Side-chain replacements in a minibinder against a polymerase beta nucleotidyltransferase domain

The binder covers a surface made of one helix, the loop that follows it and the start of a strand. This surface belongs to the target, a polymerase beta nucleotidyltransferase domain-containing protein. The binder is a 63-residue minibinder with three helices.

Target sequence: MKVQDYKFYNDLISQIVVEEVWLFGSRARNDNQDRADIDLAIVCHNATTKDWLKLQEIVDNADTLLKIDCIRLDELEDSSDLKLSIIREGVKLYERS

Starting binder: QNEREMKIEALARLYAELSDDDLEEEGARAIARLPKARGEKRRKVEIRIEAWRRVDRRRRAAQ

The predicted pose of the binder on its target:
Amino acid sequence: MKVQDYKFYNDLISQIVVEEVWLFGSRARNDNQDRADIDLAIVCHNATTKDWLKLQEIVDNADTLLKIDCIRLDELEDSSDLKLSIIREGVKLYERS
Amino acid sequence: QNEREMKIEALARLYAELSDDDLEEEGARAIARLPKARGEKRRKVEIRIEAWRRVDRRRRAAQ
């Protein structure tokens, strides 16, 4: 089942504050096991604290038993190893047009 | 243990930025989820409730 098939994913991208959603980690590298964690990074420059708490709630209520790690990409320093890794190895699943 | 506490502290910092009305609303949402929550989802809800309780208690103590 692809990440895009989950209800929680569609709920996330329905939030107007979500600008981009990136998949990273083993699933983005295609070296994951079938039951690997889902690692997501969200770009949401204009999200308030309440907005971010809502996004985290959507993830927490996800329609899967898999562990989901969800981080805020726009808060990472541009030079951070994690952010560079996501840009290099990640897959942009969503971008608001 | 240490991971749980770090998660509670991170959420408490977010809750501390909310207005009183928004904090009350977030607490009510978390409490409403608890009876339905099982396993890992229940642990996540419990972490949210504990974070909320810390902020709520601090605000009441400051009055």
């Amino acid at each position: 089942m692809k990440v895009q098939d989950y209800k929680f994913y569609n709920d996330l991208i329905s939030q107007i504050v979500v600008e981009e959603v990136w998949l990273f980690g083993s699933r983005a590298r295609n070296d994951n096991q079938d039951r690997a964690d889902i690692d997501l990074a969200i770009v949401c420059h204009n999200a308030t604290t309440k907005d971010w708490l809502k996004l985290q709630e959507i993830v927490d209520n996800a329609d899967t038993l898999l562990k989901i790690d969800c981080i805020r990409l726009d808060e990472l320093e541009d030079s951070s190893d994690l952010k560079l890794s996501i840009i290099r190895e990640g897959v942009k699943l969503y971008e608001r047009s | 243990q240490n991971e749980r506490e770090m998660k509670i502290e991170a959420l408490a910092r977010l809750y501390a930025e909310l207005s009183d009305d928004d904090l009350e609303e977030e607490g009510a949402r978390a409490i409403a989820r608890l009876p339905k929550a099982r396993g890992e989802k229940r642990r996540k809800v419990e972490i949210r409730i504990e974070a909320w309780r810390r902020v709520d208690r601090r605000r009441r103590a400051a009055q």

The target's helical stretch runs from T49 to N61 and mixes nonpolar side chains with charged ones. The loop spans A62 to K67, and I68 lies in the strand. All structures and effects on binding come from computed models of the complex, and none is measured. Each trial makes one or more replacements in the parent sequence, the best binder so far, and is compared with it. The starting binder has no reliably predicted position on the target, so its contacts are unknown.

Trial 1. L14->Q puts a polar amide in place of a leucine in the binder's first helix. Predicted affinity decreases, and the parent sequence stays. The variant also lacks a reliable placement, so any role for the lost nonpolar surface is conjecture.

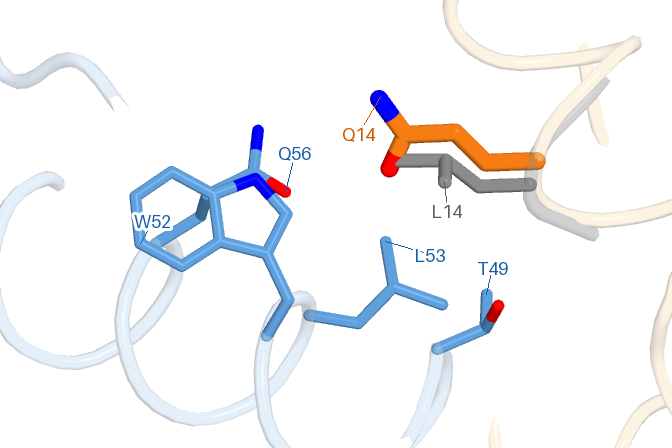
L14->Q beside target T49, W52, L53 and Q56, with the old side chain in gray, the new one in orange and target residues in blue. In every panel, a dashed line is a polar contact in that particular model; the discussion ignores those that don't recur across predictions.

Trial 2. E17->L/R33->N removes a negative charge from the first helix and a positive charge from the second. Computed binding is essentially unchanged, and the pair is not kept. The model still cannot place the binder with confidence.

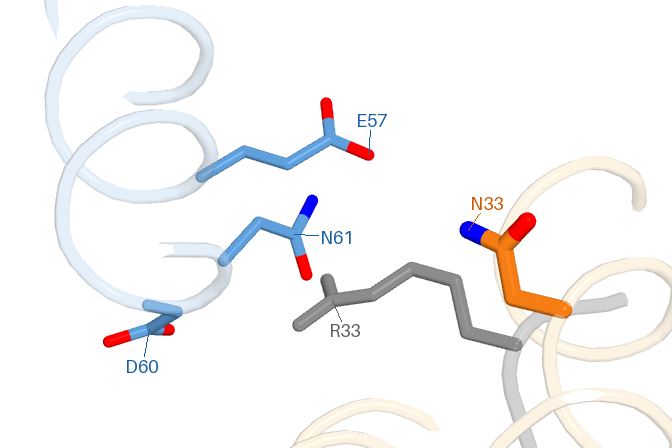
R33->N with target E57, D60 and N61.

Trial 3. L14->I keeps the size and nonpolar character of the leucine but moves its branch next to the backbone. This is predicted to weaken binding and is discarded. There are no dependable contacts to interpret, but since glutamine and isoleucine both fall short, the shape of leucine may matter as well as its hydrophobicity.

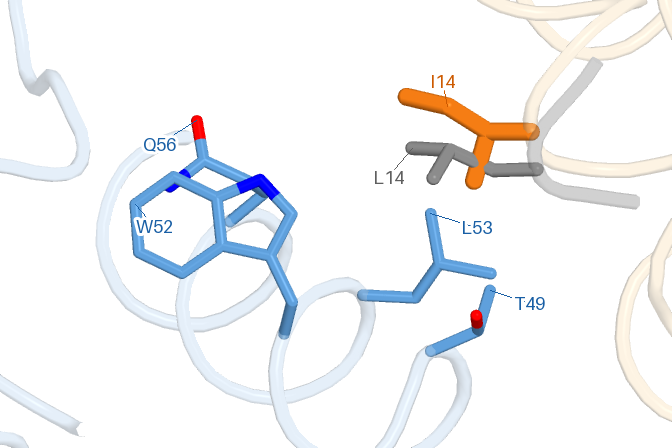
L14->I with target T49, W52, L53 and Q56.

Trial 4. K41->R, in the third helix, preserves a positive charge while exchanging an amine for a broader guanidinium group. Predicted affinity stays about level, and lysine remains. How the binder sits on the target is still unresolved.

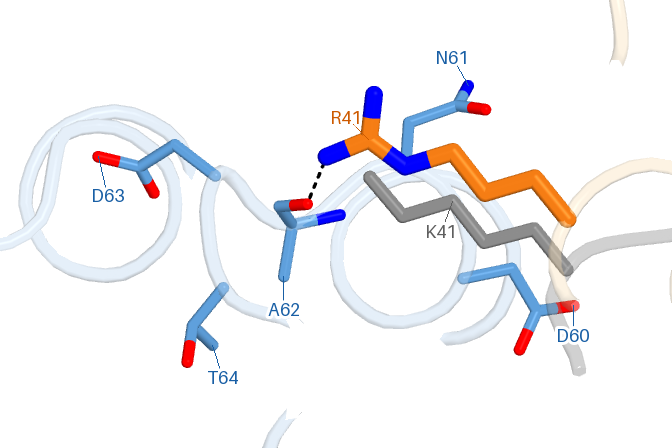
K41->R with target residues D60 to T64.

Trial 5. L11->F/K44->A adds an aromatic ring to the first helix and trims a lysine in the third to a methyl group. The pair has no clear effect on computed binding and is set aside. Without a reliable complex, this says little about whether either position is dispensable.

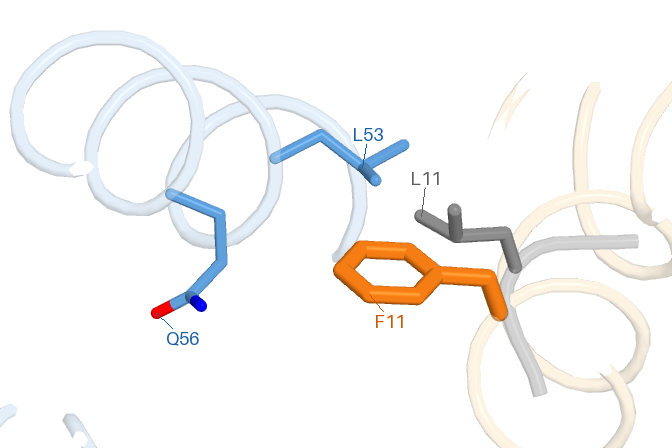
L11->F with target L53 and Q56.

Trial 6. K41->L/R48->Q takes two positive charges off the third helix. The combination is predicted to impair binding, so both original residues stay. The binder's position remains uncertain, and the loss cannot be assigned to either replacement.

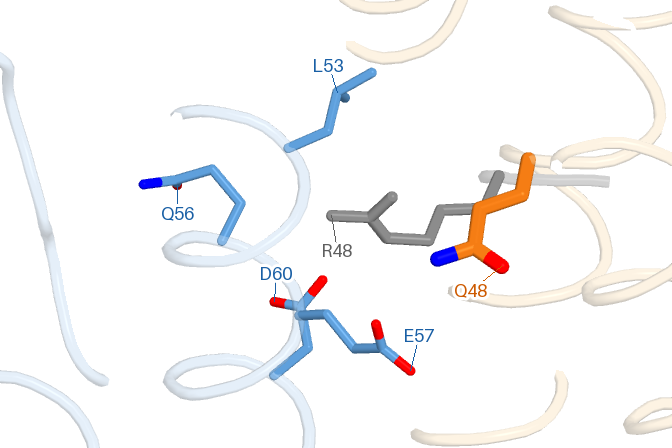
R48->Q with target L53, Q56, E57 and D60.

Trial 7. E17->R/E25->A reverses a charge in the first helix and removes an acid from the second, making the binder more positive. Computed binding goes down, and the parent sequence stands. No trustworthy contacts are available to explain the decline.

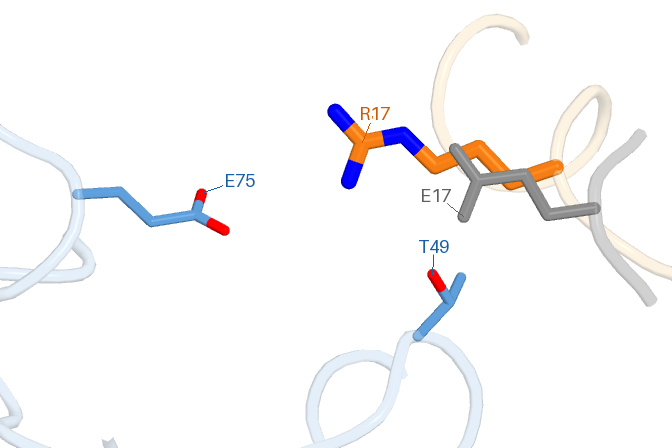
E17->R with target T49 and E75.

Trial 8. A16->S/R48->M adds a hydroxyl to the first helix and puts a long, uncharged side chain in the third. Predicted affinity decreases, and the variant, again without a settled position, is dropped. It shares the loss of R48 with trial 6, although neither trial isolates that change.

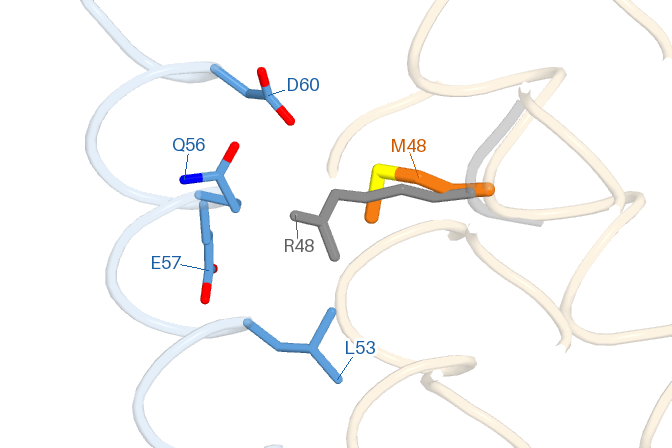
R48->M with target L53, Q56, E57 and D60.

Trial 9. E26->M/E40->R replaces a glutamate in the second helix with methionine and one in the third with arginine. The pair is predicted to strengthen binding greatly and forms the new parent sequence. The binder now has a well-defined place on the target. Its M26 rests against target K50, L53 and K54, while its R40 hydrogen bonds to the backbone of target L65 and lies along K67. A flexible, nonpolar methionine plausibly suits a patch made of leucine and the hydrocarbon stems of lysines, and arginine can donate hydrogen bonds to an exposed loop backbone. The two replacements arrive together, so their separate contributions are unknown.

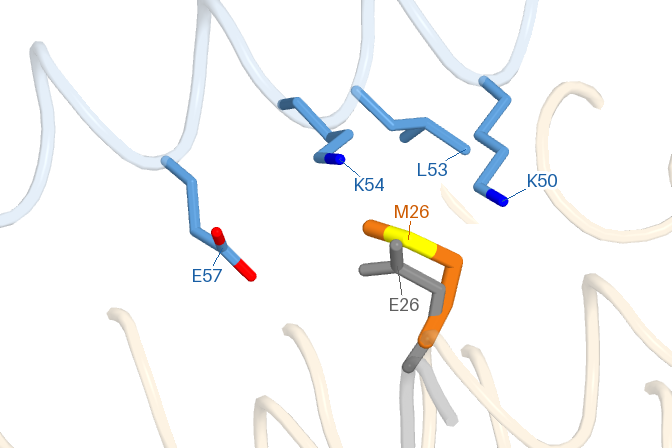
E26->M with target K50, L53, K54 and E57.

Trial 10. K7->R alters a first-helix residue that has no persistent contact with the target. Computed binding hardly moves, and the replacement is not adopted. The arginine comes near the like charge of target K67 and gains no favorable partner, which fits a peripheral position.

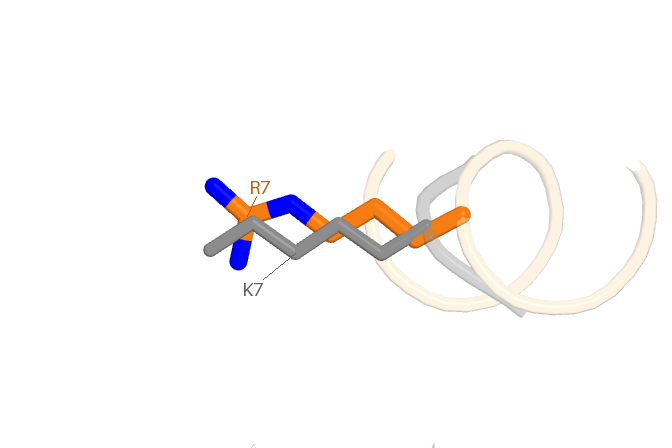
K7->R, with no target residue near enough to be drawn.

Trial 11. E25->G/K41->R changes residues in the second and third helices. In the parent sequence, E25 forms a salt bridge with target K50, and K41 touches target N61 and hydrogen bonds to the backbone of A62. Predicted affinity decreases sharply, and the pair is rejected. R41 bonds to the backbone of target A62 and T64, but G25 makes no lasting contact. Binder L18 also loses target T49, and M26 loses K50 and K54. Glycine removes the salt bridge and tends to destabilize helices, so it is the likelier cause. That remains an inference, because the neutral result for K41->R comes from a binder that could not be placed.

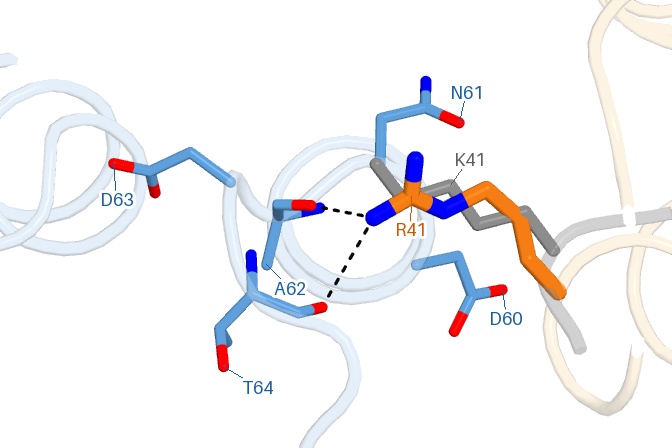
K41->R with the target segment from D60 to T64.

Trial 12. L14->V shortens a leucine that lies against target T49 and L53. The replacement is predicted to weaken binding severely and is not retained. Valine still reaches L53 but not T49, and binder E17 loses its packing against T49 too. Binder R29 gains contact with target K54 and R48 gains a salt bridge with E57, yet these do not compensate. Taken with the glutamine and isoleucine results, this suggests that the site needs the reach, branching and nonpolar character of leucine together.

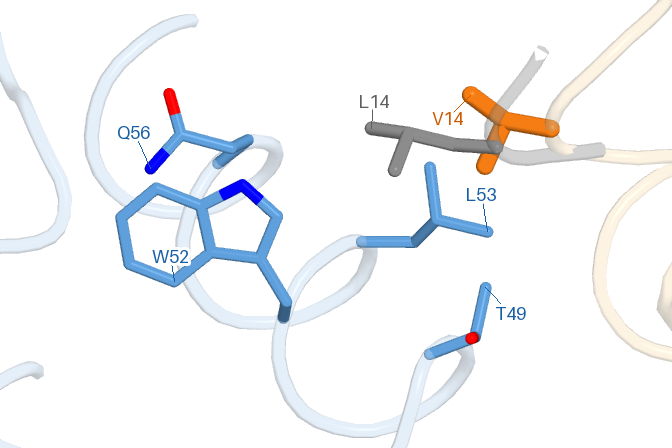
L14->V with target T49, W52, L53 and Q56.

Trial 13. L18->A cuts back a leucine in the loop between the first two helices, where it nestles against target T49, K50 and L53. Computed binding goes down steeply, and leucine stays. The variant can no longer be positioned reliably. A methyl group probably cannot fill the space among these target residues, which points to L18 as a hydrophobic anchor.

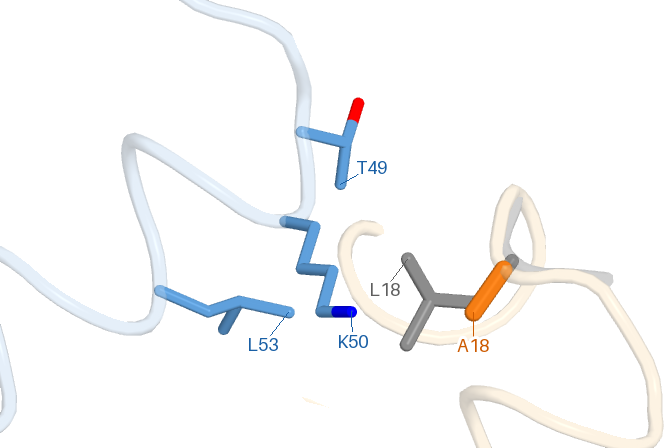
L18->A, laid onto the pose of the parent sequence, with target T49, K50 and L53.

Trial 14. Y15->F removes the hydroxyl from a first-helix ring that leans on target L53. Predicted affinity increases, and the variant becomes the parent sequence. The phenylalanine keeps the contact with L53, while binder R48 switches its salt bridge from target D60 to E57. A wholly nonpolar ring may suit the leucine better by avoiding partial burial of a hydroxyl. The switch may also help, but the same E57 bridge appears in trial 12 alongside a large predicted loss, so it is not sufficient.

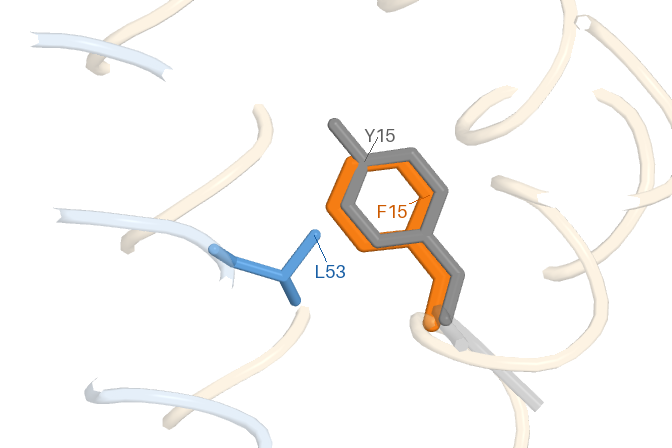
Y15->F with target L53.

Trial 15. R48->M replaces the third-helix arginine that hydrogen bonds to the backbone of target L53 and pairs with E57. This is predicted to impair binding strongly, and the arginine is kept. Methionine finds no steady partner. Binder R33 gains a hydrogen bond to target N61, but E25 loses its salt bridge with K54, and M26 loses K50 and L53. Methionine offers length without charge or hydrogen-bond donors, so the polar tip of arginine appears to matter, perhaps also by holding the second helix in place against the target.

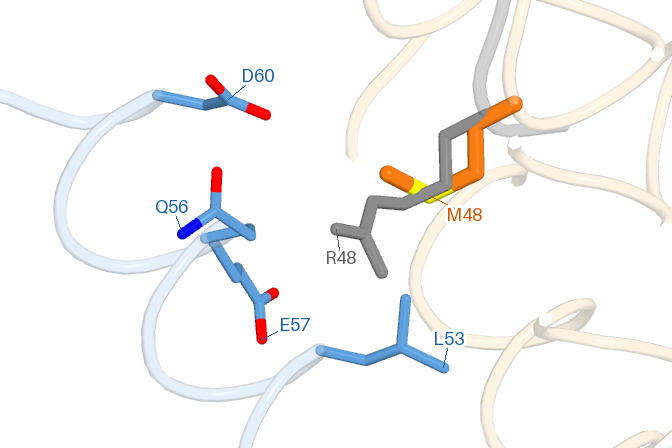
R48->M beside target L53, Q56, E57 and D60.

Trial 16. R48->M/I49->T combines the same replacement of the arginine that binds target L53 and E57 with a polar residue at neighboring I49, which has no regular target contact. Predicted affinity again decreases by a large margin, and the parent sequence is unchanged. This time the model gives no dependable binding position. Threonine evidently does not rescue the loss of R48, and it may further disturb the binder's own packing.

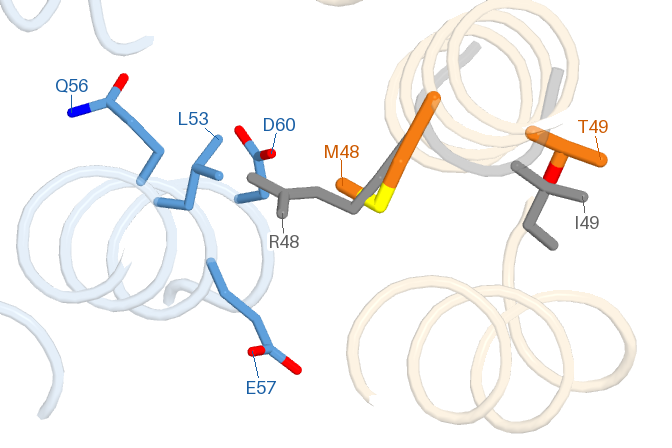
R48->M/I49->T with target L53, Q56, E57 and D60.

Trial 17. L11->G/F15->Y removes a first-helix side chain that only grazes target L53 and Q56, and restores the hydroxyl on the ring touching L53. Computed binding goes down, so the pair is not carried forward. G11 has no stable contact, while Y15 still meets L53. Binder L14 gains contact with target W52, and K41 and K44 gain hydrogen bonds to the backbone of target T64 and I68, respectively. However, K44 no longer lies against target D60, and R48 loses its bonds to L53 and E57. The result agrees with the preference for phenylalanine in trial 14, though glycine in the helix may contribute.

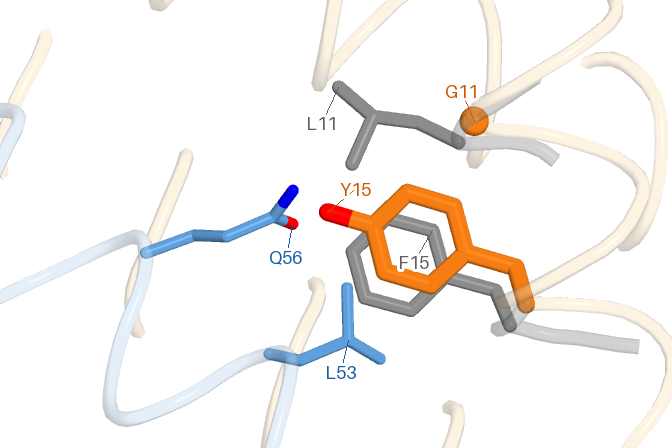
L11->G/F15->Y with target L53 and Q56.

Trial 18. E25->Q/R48->W neutralizes the glutamate paired with target K50 and K54, and puts an indole in place of the arginine bonded to L53 and E57. The combination is predicted to weaken binding and is not kept. Q25 makes no sustained contact, whereas W48 spreads over target L53, Q56 and E57 and hydrogen bonds to D60. Binder R33 gains a hydrogen bond to target N61, and K41 gains one to the backbone of T64. Meanwhile L18 loses target T49, and M26 loses K50 and K54. The added aromatic contact apparently cannot make up for the lost salt bridges and packing, although the two replacements cannot be separated.

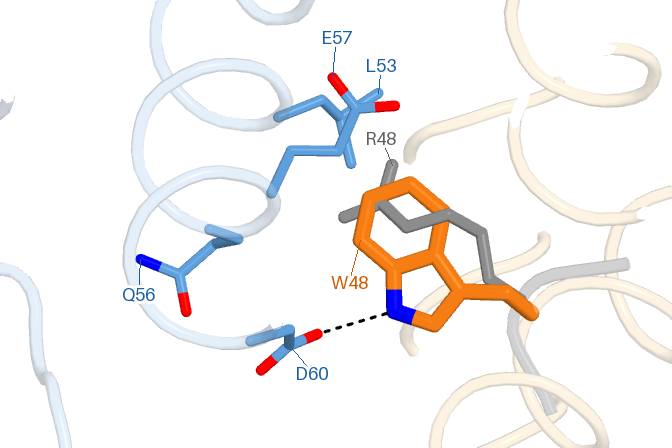
R48->W with target L53, Q56, E57 and D60.

The best design overall is that of trial 14, which carries Y15->F/E26->M/E40->R. Its predicted affinity is far above that of the starting binder, and its interface is modelled with confidence.

Final binder: QNEREMKIEALARLFAELSDDDLEEMGARAIARLPKARGRKRRKVEIRIEAWRRVDRRRRAAQ

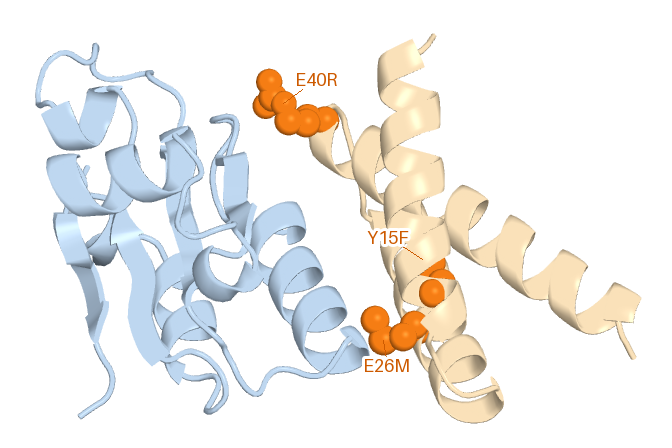
The whole final complex, with the target in pale blue, the binder in pale orange and the side chains that differ from the start as orange spheres.

The predictions favor a nonpolar cluster around target L53, formed by binder L14, F15, L18 and M26 and extending to target T49 and the stems of K50 and K54. Leucine is preferred at 14 and 18, and phenylalanine over tyrosine at 15. Methionine at 26 is supported only in combination with arginine at 40.

Around this cluster, the models favor complementary charges. Binder D22 and E25 pair with target K50, E25 also pairs with K54, and E17 hydrogen bonds to T49. Binder R29 and R48 pair with target E57, and K44 with D60. Arginine at 48, which also bonds to the L53 backbone, is especially favored, since every variant without it has lower predicted affinity. At the target loop, the long hydrogen-bond donors R40 and K41 reach the backbone of L65 and A62, respectively.

The predictions argue against shortening the leucines at 14 and 18, placing a polar or beta-branched residue at 14, or removing the charge at 48. Loss of the acid at 25 and glycine in the helices also look unfavorable, though both are tested only alongside other replacements. Extra hydrogen bonds to the target loop do not make up for weakened contacts along the target helix in these models.